# Editing a minibinder against a stress-response A/B barrel protein

The target is a stress-response A/B barrel domain-containing protein from Alcaligenaceae.

Target sequence: MFRHIVMLSFHHPLPPGDHDEIVRMCQTIQNELAGVLELRFVTNSSDRAHSYTHAFVADFVDAAAHDEYQQAPAHLPLKQKISTLARQLIVLDYEA

Starting binder sequence: SYNMSEEFLERFTERLPKAVLYLSGEGGENAIFAAKNVLYDAQEEGVSAEEELRRLEAAREEIAEEYGPDEKIDAMFADFAQLVVEAAEEAQ

The two are predicted to dock like this:
């Protein structure tokens, strides 16, 4: 199993409409790509989050499935939306 | 001091989905964030257009140093620089 965690800070507080759209995009991706075991968009509740208010937490069957996700047309709308809204990303990738 | 109007900032953010289509890999993604963050920081700080252009060029140089030169990345930075110039001219 390959785990992909993306910590995000945003230019502005994330509007509820954008939050809901991101959640729907995650559901679409998970439904369309069999190698995506789970893709969640979560709020960071830590008092040590600094500016990283949200995260993606994703599990893939393997590293190849993660590579396929990164190139998948189904991922593109989410990538475009995040590139518009997010100020910074920190990525943690590892095999479990 | 120079501040980009809300209209010009929206024009920059409307270009980002297109940039994502044509810029690939880690270098392309980091270039998009670097250019966008220069614009947002300049808006927040109220820096001059001349300073914003210097920051855009510095960001372009850092990306090229880390990921190598790329014509599509350079074209994106040039487009953003041109919008800064246009915004500054309209603010006069």
């Amino acid at each position: 199993m390959f785990r992909h965690i993306v910590m995000l800070s945003f230019h502005h507080p994330l509007p509820p409409g954008d939050h809901d759209e991101i959640v729907r995009m995650c559901q679409t991706i998970q439904n369309e790509l069999a190698g995506v075991l789970e893709l969640r968009f979560v709020t960071n509740s830590s008092d040590r989050a600094h500016s990283y208010t949200h995260a993606f937490v994703a599990d893939f069957v393997d590293a190849a499935a993660h590579d396929e996700y990164q190139q998948a047309p189904a991922h593109l709308p989410l990538k475009q939306k995040i590139s518009t809204l997010a100020r910074q990303l920190i990525v943690l990738d590892y095999e479990a | 001091s120079y501040n980009m109007s809300e209209e010009f900032l929206e024009r920059f953010t409307e270009r980002l989905p297109k940039a994502v289509l044509y810029l690939s890999g880690e270098g392309g993604e980091n270039a998009i964030f670097a250019a966008k963050n220069v614009l947002y920081d300049a808006q927040e700080e109220g820096v001059s257009a001349e300073e914003e252009l210097r920051r855009l060029e510095a960001a372009r140089e850092e990306i090229a140093e880390e990921y190598g030169p790329d014509e599509k990345i350079d074209a994106m930075f040039a487009d953003f620089a041109q919008l800064v110039v246009e915004a500054a001219e309209e603010a006069q």

Every structure, gain and loss described here is computed rather than measured.

## Trial 1: E29→N and K36→L

Problem: The starting binder is the first template, or best design so far. Its E29 forms a salt bridge with target K79, while its K36 hydrogen-bonds to target H11 and the A86 backbone. What do asparagine and leucine do here?

Solution: Computed binding goes down sharply, and no reliable pose emerges. Asparagine lacks the charge and leucine's side chain cannot hydrogen-bond, so either edit could be responsible.

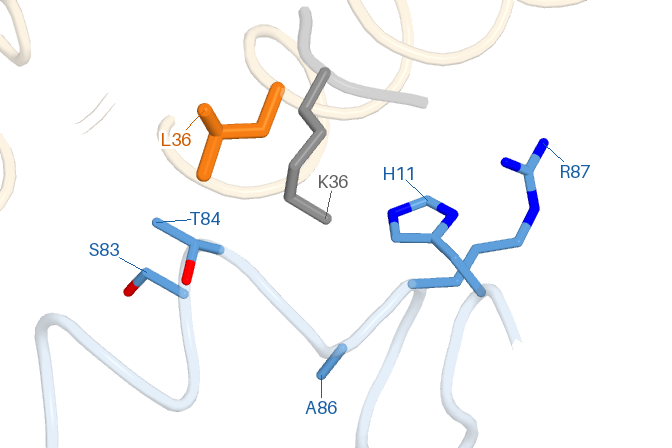
K36→L near target H11, A86 and R87, with the old side chain gray, the new one orange and target residues blue. Only one of the repeated predictions is pictured each time, with dashes for its possible hydrogen bonds; some don't hold up in repeat predictions, and the text doesn't count them.

## Trial 2: P17→S and Y40→N

Problem: Binder P17 touches target Q80 and shares a backbone hydrogen bond with it; binder Y40 rests against target H11. How do small polar replacements fare?

Solution: The calculation strongly disfavors them, leaving the pose uncertain. Losing the rings may remove useful packing surface, though their effects cannot be separated.

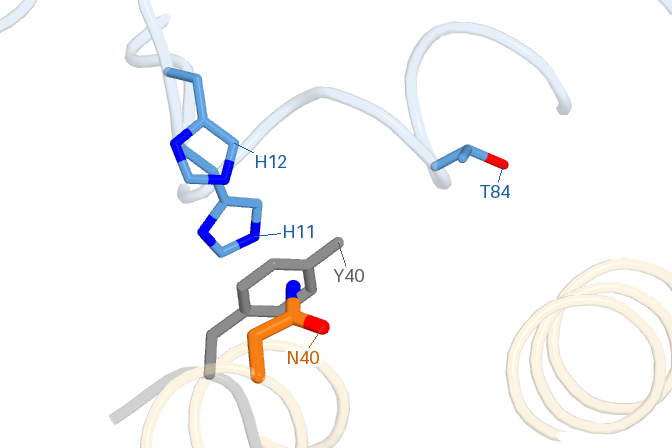
Y40→N near target H11, H12 and T84.

## Trial 3: N37→S

Problem: Binder N37 hydrogen-bonds to the backbone of target R87, a strand residue. What happens with serine?

Solution: It comes out far behind in the prediction, with no dependable placement. Serine can hydrogen-bond but is probably too short to reach that backbone.

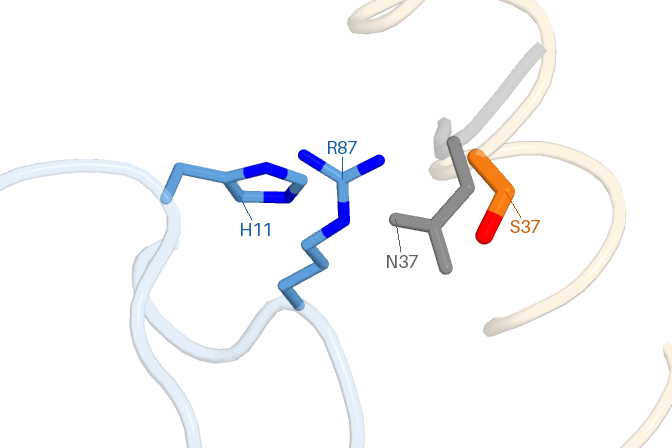
N37→S near target H11 and R87.

## Trial 4: L21→V, E29→D and N37→G

Problem: Binder L21, E29 and N37 contact target L76, K79 and R87, respectively. What follows from shortening all three?

Solution: Computed binding goes down, and the pose is unresolved. Glycine lacks the amide of N37, a plausible cause, but the other edits may contribute.

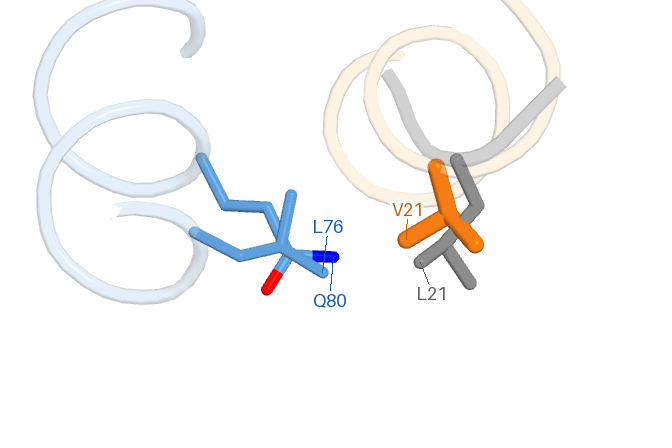
L21→V near target L76 and Q80.

## Trial 5: K36→E and D41→N

Problem: Binder K36 bonds to target H11 and A86, and binder D41 forms a salt bridge with target R87. How does changing both charges play out?

Solution: The pair is heavily disfavored by the calculation, which settles on no pose. Glutamate cannot donate lysine's hydrogen bonds and asparagine cannot form a salt bridge; either loss might matter.

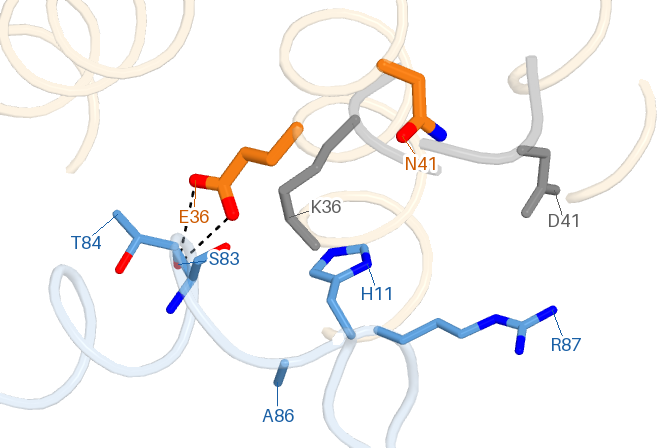
K36→E and D41→N near target H11, A86 and R87.

## Trial 6: K36→A

Problem: Binder K36 lies against target H11 and hydrogen-bonds to it and to A86. What does alanine alone do?

Solution: Computed binding drops steeply, without a trustworthy pose. This implicates lysine itself, through its length, its amino group or both.

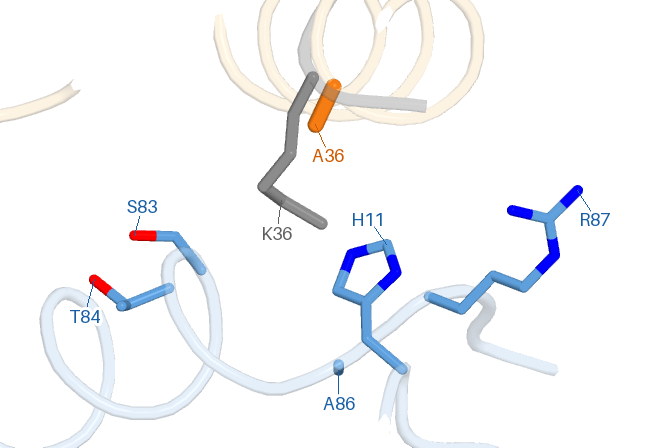
K36→A laid onto the earlier design's pose, near target H11 and A86.

## Trial 7: L21→V, K36→A and Y40→F

Problem: Binder L21 touches target L76, while binder K36 and Y40 both meet target H11. How does this combination compare with the template?

Solution: It falls far behind in the prediction and cannot be placed reliably. K36→A does that alone, so little is learned about valine or phenylalanine.

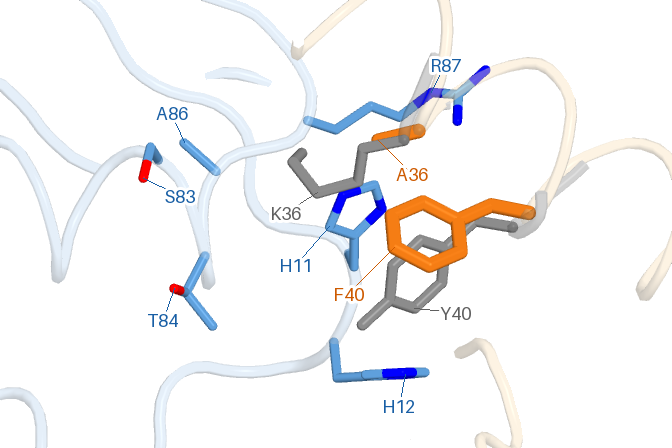
K36→A and Y40→F laid onto the earlier design's pose, near target H11, H12 and A86.

## Trial 8: L16→K and F33→M

Problem: Binder L16 leans on target T84, and binder F33 covers target A86, R87 and L89. What do lysine and methionine bring?

Solution: The calculation disfavors them and yields no clear pose. A charge at a packing position, or a flexible chain replacing a flat ring, could loosen the fit.

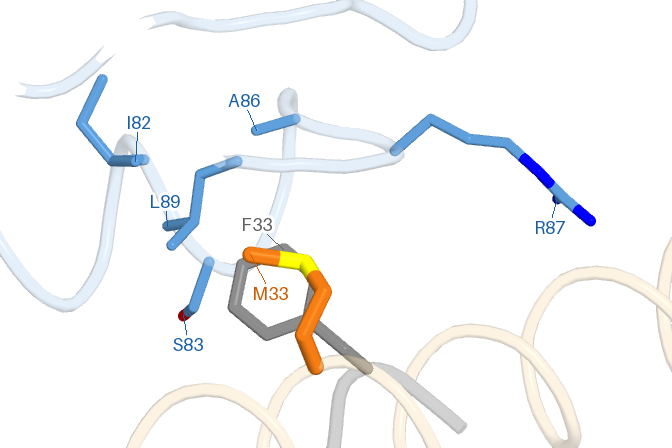
F33→M near target A86, R87 and L89.

## Trial 9: K36→M

Problem: Binder K36 offers target H11 and A86 a long chain with a charged tip. How does the similarly sized methionine fare?

Solution: Computed binding goes down a long way, again with an uncertain pose. Together with alanine, this suggests that length is not enough and the charged, hydrogen-bonding tip matters.

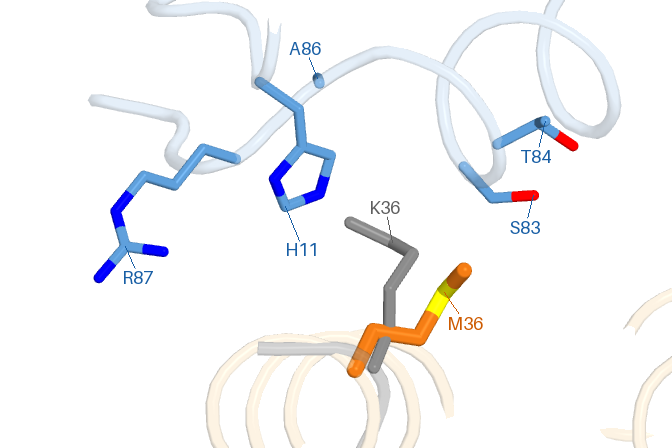
K36→M laid onto the earlier design's pose, near target H11 and A86.

## Trial 10: L21→E

Problem: Binder L21, in the first helix, sits against target L76. What is the effect of glutamate?

Solution: It comes out ahead in the prediction and enters the template. E21 still touches L76, so the contacts do not explain the gain. Its carbon chain may preserve the packing while its charge faces water.

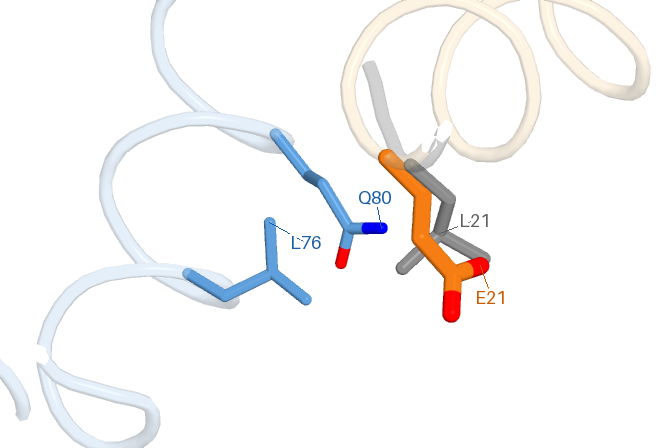
L21→E near target L76 and Q80.

## Trial 11: E10→A, F12→L and K72→L

Problem: Binder E10 and F12, in the first helix, and K72, in the fourth, make no lasting contact with the target. What happens when all three change?

Solution: Computed binding goes up greatly, and all three edits are carried forward. The new residues also stay off the target, but binder P17 now reaches target T84. Alanine and leucine suit helices and may steady or reposition the first helix; no single edit can be credited.

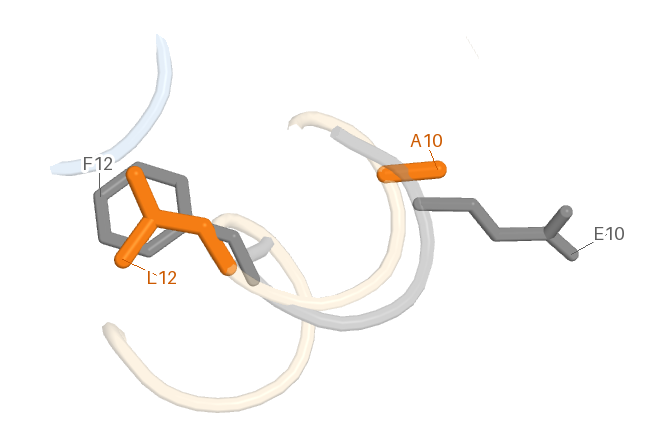
E10→A and F12→L, with no target residue close enough to be drawn.

## Trial 12: E29→M and E44→K

Problem: In the current template, binder E29 no longer holds target K79, and binder E44 has no regular target partner. How does replacing both acids turn out?

Solution: The pair is favored by the calculation and joins the template. M29 only grazes K79, and K44 stays clear of the target. Elsewhere, binder F33 gains contact with target S83, and binder Y40 hydrogen-bonds to target H12. The second helix may seat better, though either edit could be the cause.

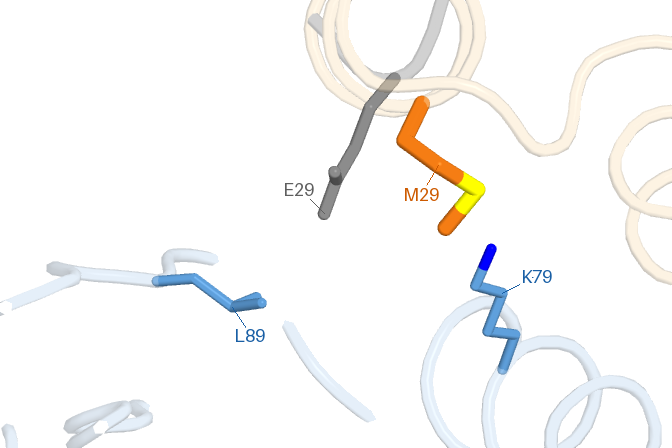
E29→M near target K79 and L89.

## Trial 13: P17→E and F33→Y

Problem: Binder P17 contacts target Q80 and T84, and binder F33 spans target S83, A86, R87 and L89. What do glutamate and tyrosine change?

Solution: The variant comes out behind in the prediction. Y33 keeps the same partners, while E17 keeps Q80 but loses T84. The binder's L16 also loses target S83 and its Y40 loses the H12 bond, although its E21 gains a bond to Q80. Looser packing along the target helix may be responsible, but neither edit is isolated.

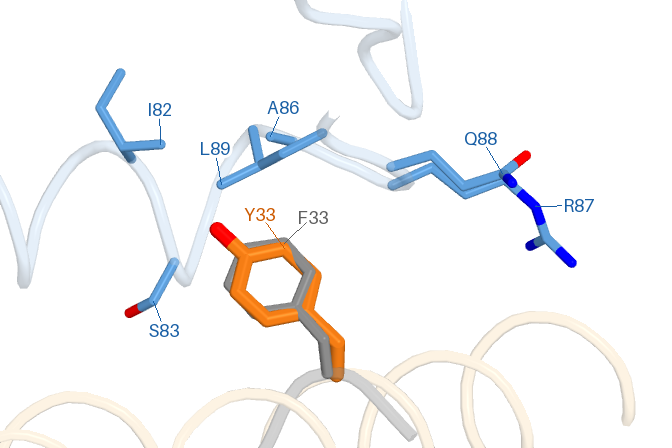
F33→Y near target S83, A86, R87 and L89.

## Trial 14: V20→N

Problem: Binder V20 nestles against K79 and Q80 of the target helix. How does a polar amide do here?

Solution: Computed binding goes down markedly. N20 keeps both neighbors and adds hydrogen bonds with target K79, through backbone, and S83. However, binder L16, P17 and Y40 lose their links to target S83, T84 and H12, respectively. The new bonds probably fail to repay the cost of shielding an amide from water and disturbing nearby packing.

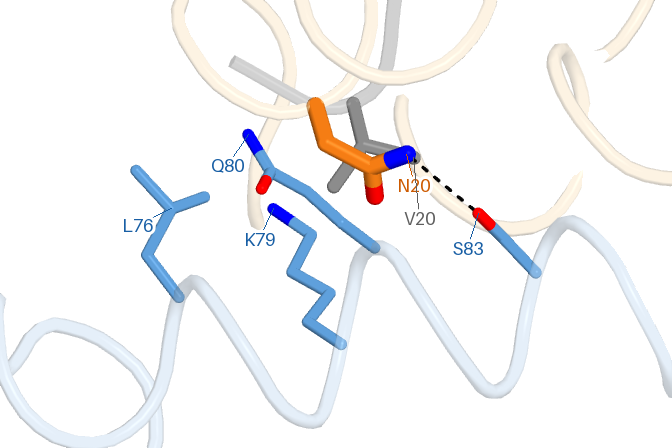
V20→N near target K79, Q80 and S83.

## Trial 15: K36→R and Y40→K

Problem: Binder K36 hydrogen-bonds to target H11 and A86; binder Y40 touches target H11 and bonds to H12. What results from arginine and lysine?

Solution: The calculation disfavors the pair by a wide margin. R36 keeps lysine's bonds and adds one to the target's S83 backbone, but K40 loses hold of the target. Binder T13 and L16 also leave target T84. The missing ring may be the cause, or bulkier arginine may shift the binder.

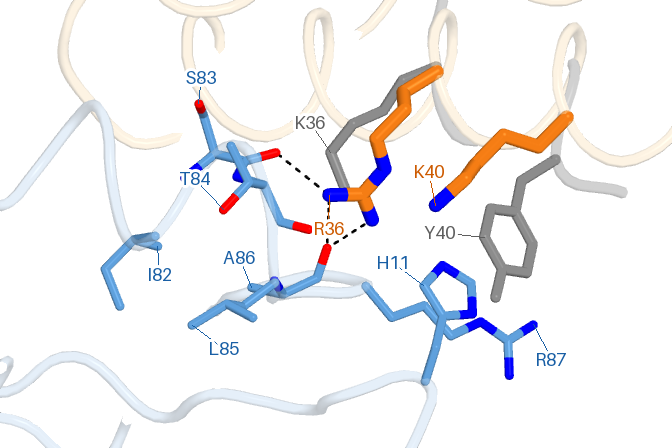
K36→R and Y40→K near target H11, S83 and A86.

## Trial 16: L16→V and D41→V

Problem: Binder L16 lies against target S83 and T84, and binder D41 pairs with target R87. How does valine at both positions fare?

Solution: It lands far behind in the prediction, with no credible pose. Valine is shorter than leucine, cannot form a salt bridge and suits helices poorly; any of these could contribute.

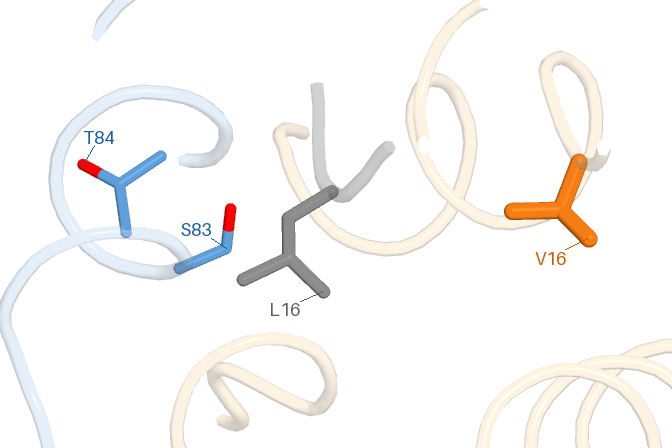
L16→V laid onto the earlier design's pose, near target S83 and T84.

## What this target wants from a binder

The best design is the template from trial 12, carrying E10→A, F12→L, L21→E, E29→M, E44→K and K72→L. Its computed binding is far above the start's, and its interface is confidently modelled.

Final binder sequence: SYNMSEEFLARLTERLPKAVEYLSGEGGMNAIFAAKNVLYDAQKEGVSAEEELRRLEAAREEIAEEYGPDELIDAMFADFAQLVVEAAEEAQ

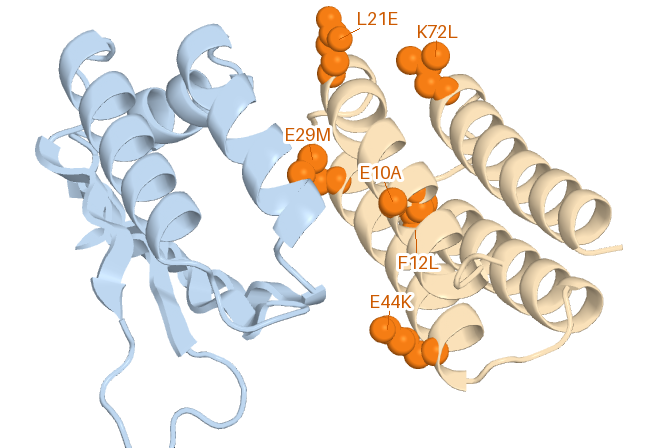
The final complex, with the target pale blue, the binder pale orange and side chains that differ from the start as orange spheres.

Against the target helix from K79 to T84, the predictions favor largely nonpolar packing from binder L16, P17 and V20, supported by T13. On the binder's second helix, they favor F33's ring over target A86 to L89, K36's amino group for H11 and the A86 backbone, N37's amide for the R87 backbone, Y40's ring and hydroxyl for H11 and H12, and D41's negative charge for R87.

The evidence is firmest for V20, K36 and N37, each edited alone. The calculations advise against an amide at 20, a nonpolar residue at 36 or a shorter one at 37, and extra hydrogen bonds do not guarantee a gain. The predicted improvements come from preserving this core while editing its rim and positions away from the target.